# Nanobody substitutions against tRNA-specific adenosine deaminase 2

Target, tRNA-specific adenosine deaminase 2 from Pancrustacea: MDWSIYMNKSLNLAKEALKAGEVPVGCIFVDNDGNILASGRNTVNETKNATRHAEINCIDIIIEDGLLEKLSTITVVVTVEPCIMCAAMLTNIGCTKIIYGCANDRFGGCGTVLMVPGLEKLKVQGDFYGNQSMDLLKQFYKGQNPNAPKNKVKRKAIKL

Starting nanobody, numbered sequentially along the chain: QVQLVESGGGLVQSGDSLRLSCTASGRIFDDSNVGWYRQAPGKRRELVADITRLETTAYADSVKGRFTISRDNTKDTVYLQMNSLKPEDTAVYYCNANKYYGRNRYWGKGTQVTVSS

Structure prediction before any mutation:
Amino acid sequence: MDWSIYMNKSLNLAKEALKAGEVPVGCIFVDNDGNILASGRNTVNETKNATRHAEINCIDIIIEDGLLEKLSTITVVVTVEPCIMCAAMLTNIGCTKIIYGCANDRFGGCGTVLMVPGLEKLKVQGDFYGNQSMDLLKQFYKGQNPNAPKNKVKRKAIKL
Amino acid sequence: QVQLVESGGGLVQSGDSLRLSCTASGRIFDDSNVGWYRQAPGKRRELVADITRLETTAYADSVKGRFTISRDNTKDTVYLQMNSLKPEDTAVYYCNANKYYGRNRYWGKGTQVTVSS
Repeated sequence: MDWSIYMNKSLNLAKEALKAGEVPVGCIFVDNDGNILASGRNTVNETKNATRHAEINCIDIIIEDGLLEKLSTITVVVTVEPCIMCAAMLTNIGCTKIIYGCANDRFGGCGTVLMVPGLEKLKVQGDFYGNQSMDLLKQFYKGQNPNAPKNKVKRKAIKL
Repeated sequence: QVQLVESGGGLVQSGDSLRLSCTASGRIFDDSNVGWYRQAPGKRRELVADITRLETTAYADSVKGRFTISRDNTKDTVYLQMNSLKPEDTAVYYCNANKYYGRNRYWGKGTQVTVSS
């Protein structure tokens, strides 16, 4: 299966999140037949709810559609390494495969900060279109730095 | 119920071009992401092109540079321009529309594209 188009679609959702003033994370759930069963982006700021990461929004769609039984056949394609909360949720609901873009240096739950218990049973692939994912994060954090110098054109990259 | 109708398929020779259309029976594309999928006999259905409601596009590596997805919301239509066609592009092509975040999934019945050597 060509995963590149699915990651590019998740990156487009991340771009939508960036335009909406959100951390630029996009996510889709794909079944074994290549169908997209859920898609979502980060909506933490617009909902004022810290749990509204892209992955959680996708899980809500799966629950609303009555598709929980299909999670063992679903590949999660997400632009940034799932945080500890999201990795734990994906493990607990029975997801078996995760493809992610760039590492999440601050909160990564798939090995960067810690490996969530039970995640070792999942097939996890990182660094898939990781540069593109990281570029979106860098754009977001430049725009969100309240201590930026007056001359914004000379901002330095912020480490994640 | 809203229906999607694909058209523009046919039999062509290697190197030819085709333009597929997907027309909606109601106004759904203004707030929808649209994908073109294809399925060859005995193969899994695959996503080949995607366009968001904001007109941001994505393509499978196998068609990148040859296929172009576009939309005209005033005609409730999404297009797939397929250039430099190869026998490997032979498949039934389906359009799929999801209103925002994957809800309200709509599928067309498909249109056959056959590319001879």

Every structure and binding outcome here comes from computation rather than experiment.

## The rim of the interface

Tyr59Leu + Gly102Ser was expected to hurt binding relative to the starting nanobody, the first reference. Tyr59 in CDR2 had only grazed target Ile5 and Asn8, and Gly102 in CDR3 had no stable partner. The mutant could not be placed reliably on the target, and such sparse contacts do not explain why.

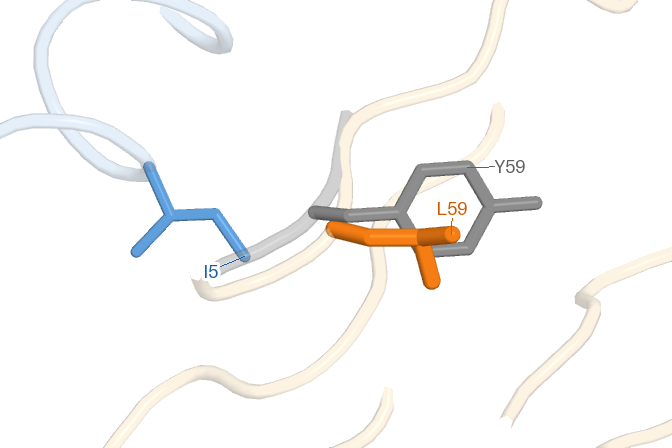
Tyr59Leu near target Ile5, with the old side chain gray, the new one orange and target residues blue. Each close-up shows one of several predicted models, with close polar atoms joined by dashes; the discussion ignores those that don't recur across predictions.

Tyr101Glu, in CDR3, was expected to make little difference, so the reference stayed. The tyrosine had brushed target Ile61, and the glutamate found no lasting contact. Neither side chain seemed to contribute much in this setting.

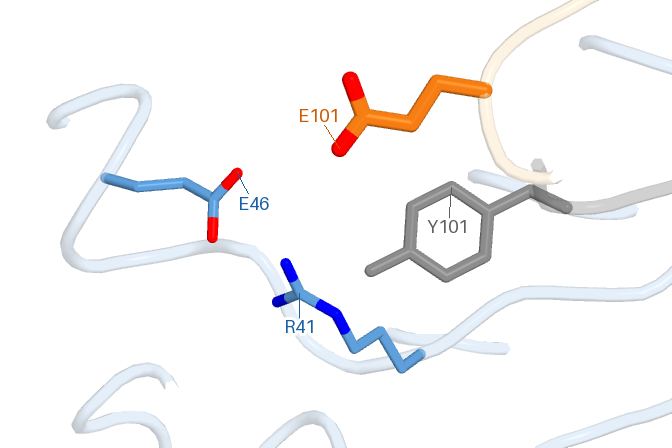
Tyr101Glu with target Arg41 and Glu46, the old binder laid onto the new pose.

## CDR2 and the target's first helix

Ala58Pro was expected to hurt and was dropped. The small CDR2 alanine had rested against target Asn8, whereas the mutant had no dependable binding mode. Proline restricts the backbone and lacks an amide hydrogen, so it may have distorted this stretch.

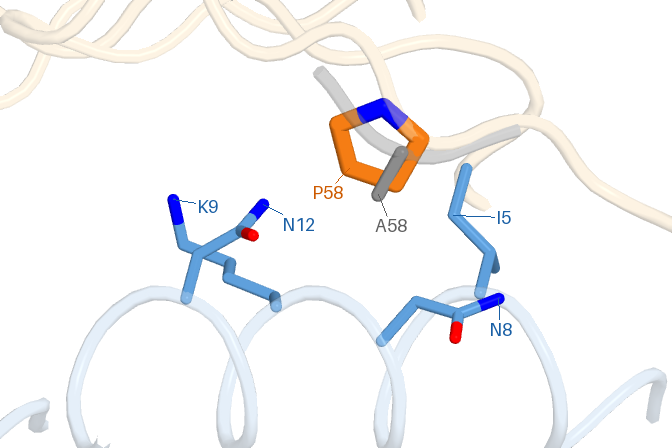
Ala58Pro with target Ile5, Asn8, Lys9 and Asn12.

For Asp50Trp + Thr52Arg, both in CDR2, the expected effect was also harmful. Asp50 had lain against target Lys9 in a salt bridge, while Thr52 skimmed target Glu16. The mutant's placement was uncertain. Replacing the lysine's charge partner with a bulky ring is a plausible cause, although the arginine may share the blame.

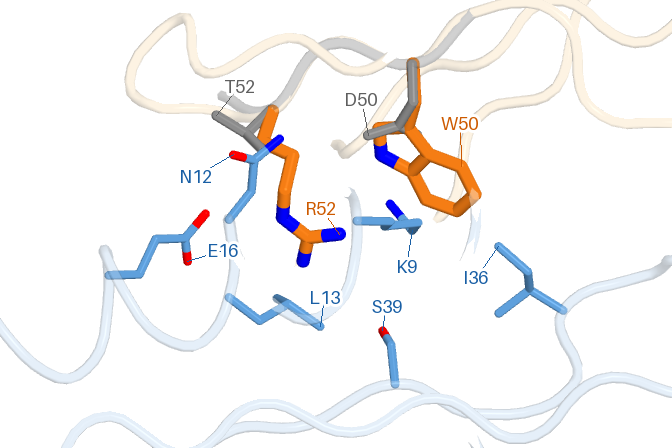
Asp50Trp + Thr52Arg laid onto the earlier design's pose, with target residues including Lys9 and Glu16.

Leu54Tyr + Thr56Gly was expected to help greatly and became the reference. Tyr54 leaned on target Glu16 as the leucine had, while Gly56 gave up most of the threonine's contact with target Asn12. A broad ring with a hydroxyl may suit that polar helix face, and glycine may let CDR2 settle differently, but neither substitution was tested alone.

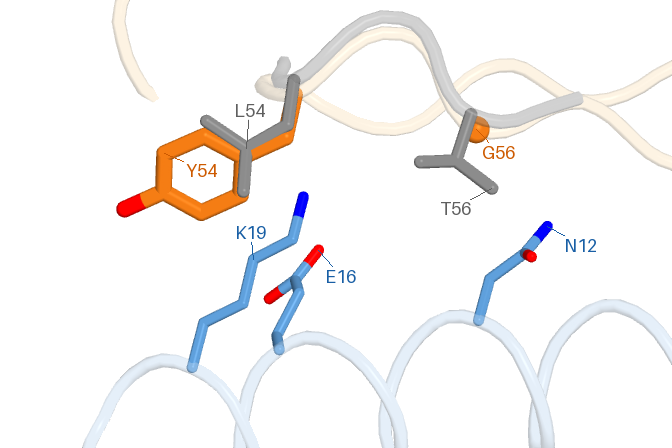
Leu54Tyr + Thr56Gly with target Asn12, Glu16 and Lys19.

Asp50Gly + Gly56Val was expected to hurt badly. It removed the side chain that paired with target Lys9 and put a branched one where Gly56 had lightly met target Asn12. No trustworthy complex emerged. The loss of the acid again looked suspect, though the valine's effect could not be separated from it.

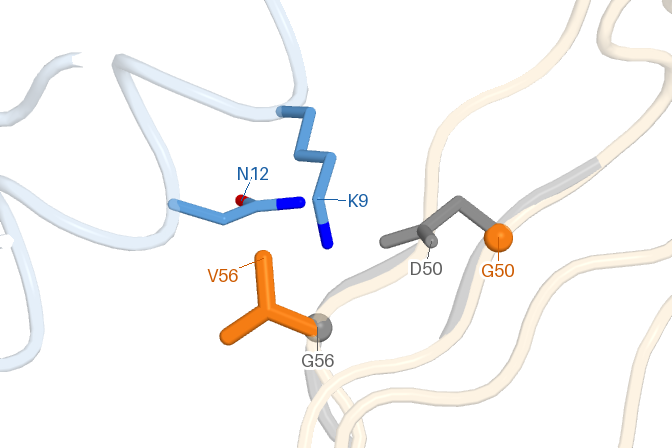
Asp50Gly + Gly56Val laid onto the earlier design's pose, with target Lys9 and Asn12.

## CDR3 and CDR1 around the target's strand

Tyr101Gly was expected to help, and it replaced the reference. Since the CDR2 substitutions, Tyr101 had been modelled against target Leu13, hydrogen bonding to target Arg41 and, through its backbone, to Ser39 on the same target strand. Glycine kept only the backbone bonds to Ser39. A gain despite fewer contacts suggests that the ring was dispensable and that flexibility eased the loop's fit.

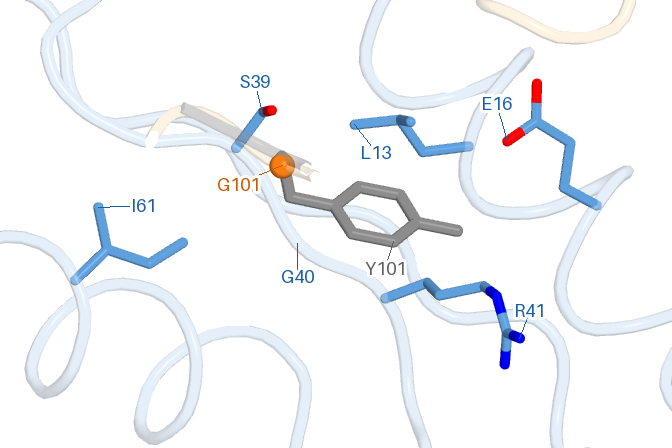
Tyr101Gly with target residues including Leu13, Ser39 and Arg41.

With Asn33Asp + Arg103Val, the substitutions were again expected to help, giving a new reference. In CDR1, Asn33 had only skirted target Lys9, Leu13 and Ser39, but Asp33 formed a salt bridge with Lys9. In CDR3, Val103 traded the arginine's salt bridge with target Glu64 for close contact with Glu64 and Asp65.

Other contacts shifted too. Binder Tyr37 gained a hydrogen bond to the backbone of target Gly34, and binder Arg53 paired with target Glu16 while nearing the like charge of target Arg41. Binder Gly101 lost its bonds to target Ser39.

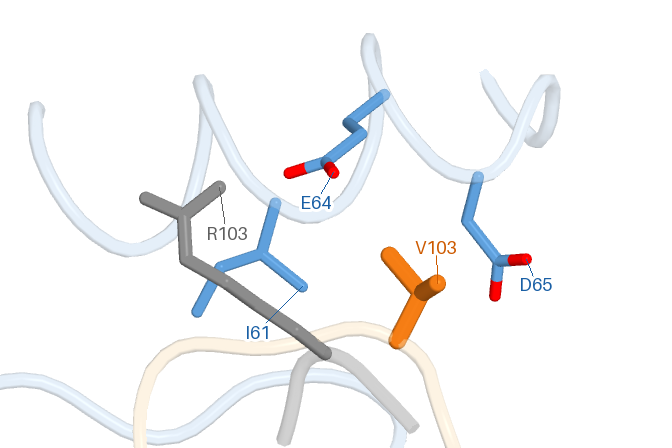
Arg103Val with target Ile61, Glu64 and Asp65.

Arg105Asn, in CDR3, was expected to hurt. The arginine had lain along target Leu37, hydrogen bonded to its backbone and formed a salt bridge with target Asp65. The shorter, neutral asparagine merely grazed target Ile36, suggesting that reach and charge both mattered. Binder Tyr37 also lost its hydrogen bond, and binder Tyr100 its contact with target Gly40.

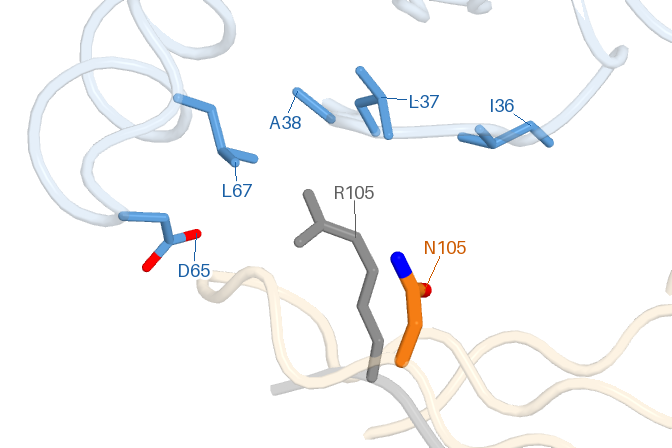
Arg105Asn with target residues including Ile36, Leu37 and Asp65.

The reversion Asp33Asn was expected to hurt severely. The salt bridge with target Lys9 gave way to the earlier faint contacts. Binder Tyr37, Arg53 and Asn98 also lost their bonds to target Gly34, Glu16 and Ile36, respectively. Because asparagine is nearly the same size as aspartate, this pointed to the negative charge as an anchor for the wider interface. It also implied that Asp33, rather than Val103, had driven their joint gain.

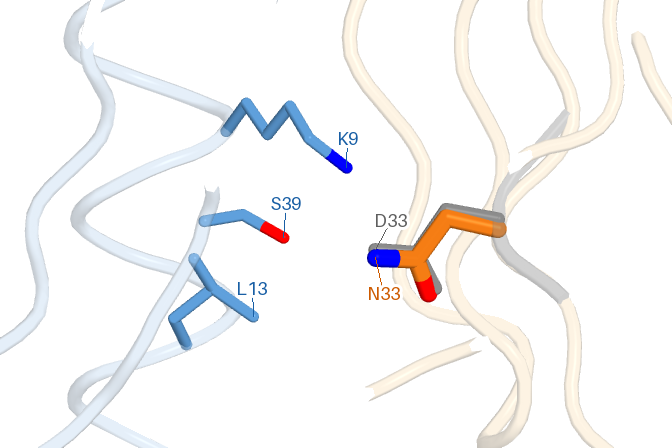
Asp33Asn with target Lys9, Leu13 and Ser39.

Tyr100Arg + Arg105Asn, both in CDR3, was expected to hurt. Tyr100 had covered target Leu13, Ser39 and Gly40 and hydrogen bonded to the backbone of target Arg41. Arg100 only brushed target Ile61, and Asn105 held no consistent contact. The bonds from binder Tyr37 and Arg53 disappeared as well. A ring probably suits that patch, but Arg105Asn had been unfavorable alone, leaving the cost of Tyr100Arg unclear.

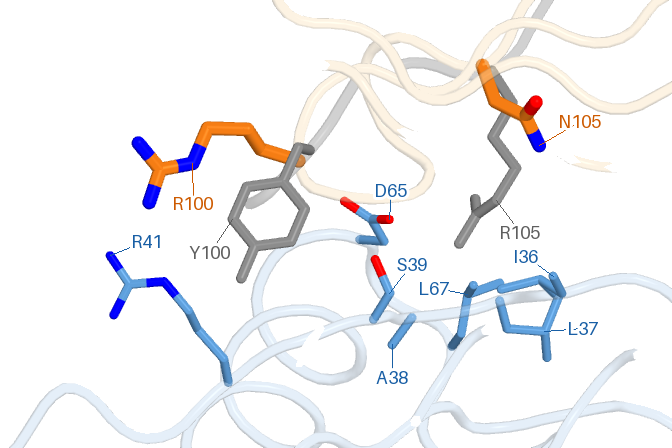
Tyr100Arg + Arg105Asn with target residues including Leu37, Ser39, Arg41 and Asp65.

## The helices flanking the strand

Gly56His was expected to leave binding essentially unchanged and was not kept. Where the CDR2 glycine had hardly reached target Asn12, histidine nestled against Asn12 and Glu16 and hydrogen bonded to the latter. Binder Thr52 also settled against target Glu16. The position evidently had room for a larger residue, yet the added contacts brought no predicted benefit.

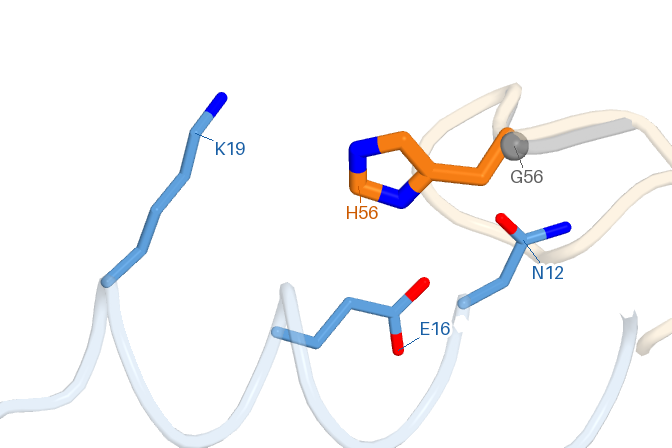
Gly56His with target Asn12, Glu16 and Lys19.

Gly101Arg + Val103Phe was expected to hurt. Gly101, by then only loosely touching target Ser39 and Ile61, became an arginine that formed a salt bridge with target Glu64. Phe103 retained the valine's contact with target Asp65 but not with Glu64. Binder Tyr37 and Arg53 lost their bonds, so the added CDR3 bulk may have shifted the nanobody at a cost the new charge pair could not repay.

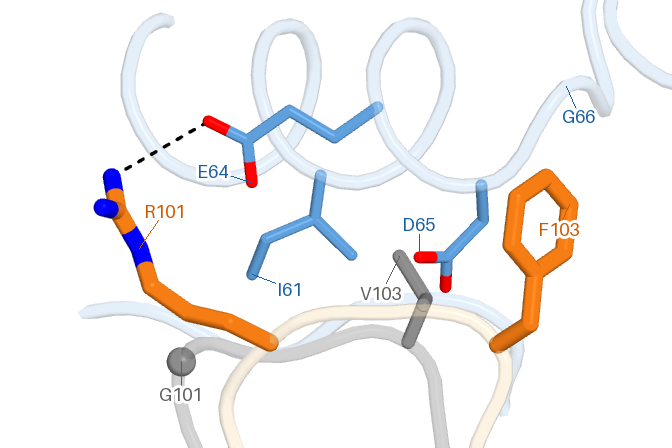
Gly101Arg + Val103Phe with target Ile61, Glu64, Asp65 and Gly66.

Asp33Tyr + Arg105Asn was expected to hurt a great deal. It removed the charges that paired with target Lys9 and Asp65, and the mutant's position on the target was unreliable. This agreed with the single substitutions at both sites, while revealing little about tyrosine itself.

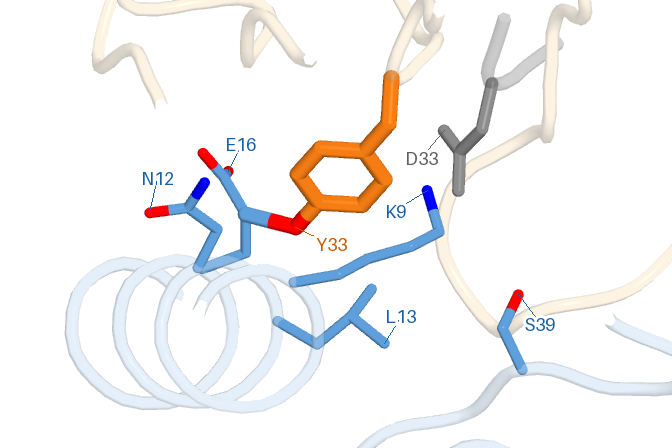
Asp33Tyr with target Lys9, Asn12, Leu13, Glu16 and Ser39.

Asp50Glu + Gly101Val was expected to hurt sharply. Glu50 preserved both the close contact and the salt bridge with target Lys9. Val101 lost the glycine's light contacts with target Ser39 and Ile61, and the bonds from binder Tyr37 and Arg53 vanished again. Either the longer acid or the stiffer CDR3 could have displaced the nanobody, so keeping a salt bridge was not sufficient.

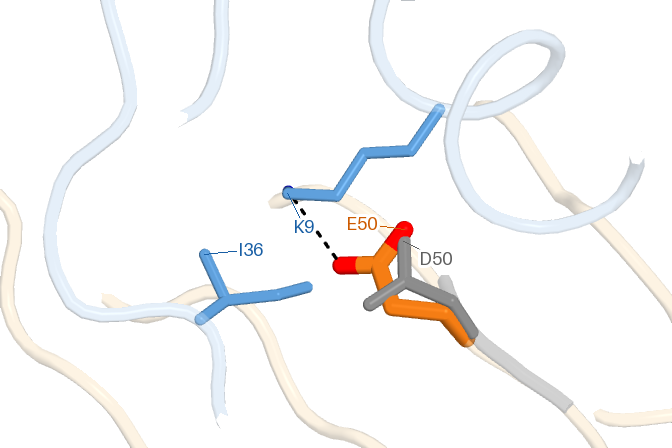
Asp50Glu with target Lys9 and Ile36.

## The whole interface

The best design carried Asn33Asp + Leu54Tyr + Thr56Gly + Tyr101Gly + Arg103Val. It was predicted to bind far better than the starting nanobody, with a confidently modelled interface.

Final sequence: QVQLVESGGGLVQSGDSLRLSCTASGRIFDDSDVGWYRQAPGKRRELVADITRYEGTAYADSVKGRFTISRDNTKDTVYLQMNSLKPEDTAVYYCNANKYGGVNRYWGKGTQVTVSS

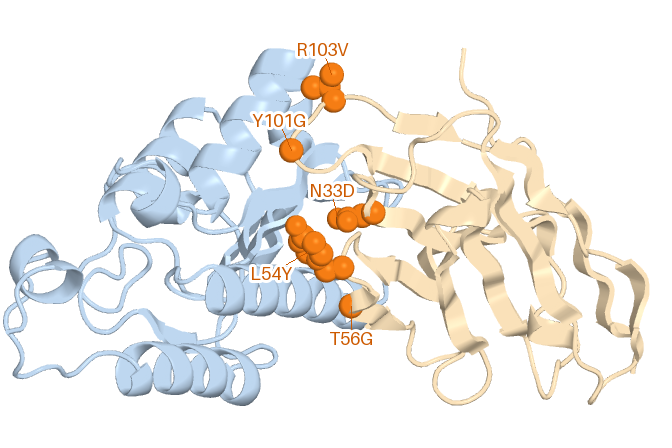
The final complex, with the target pale blue, the binder pale orange and side chains that differ from the start as orange spheres.

The predictions favor short acids at binder positions 33 and 50, both paired with target Lys9, with the clearest evidence for Asp33. They also favor a long, positive side chain at 105, spanning target Leu37 and Asp65.

On the target's first helix, the preferred design placed binder Arg53 and Tyr54 against Glu16 and a small Ala58 against Asn8, while position 56 accepted glycine or histidine. In CDR3, it combined an aromatic Tyr100 over target Leu13 and the strand with a flexible Gly101. Framework contacts, including binder Leu47 against target Ile5 and Tyr6, were present but never varied.

The predictions argue against neutralizing Asp33, replacing Arg105 with a short neutral residue, or putting proline at 58. Less certainly, since those substitutions came in pairs, they discourage replacing Asp50 or Tyr100 and enlarging positions 101 and 103 together.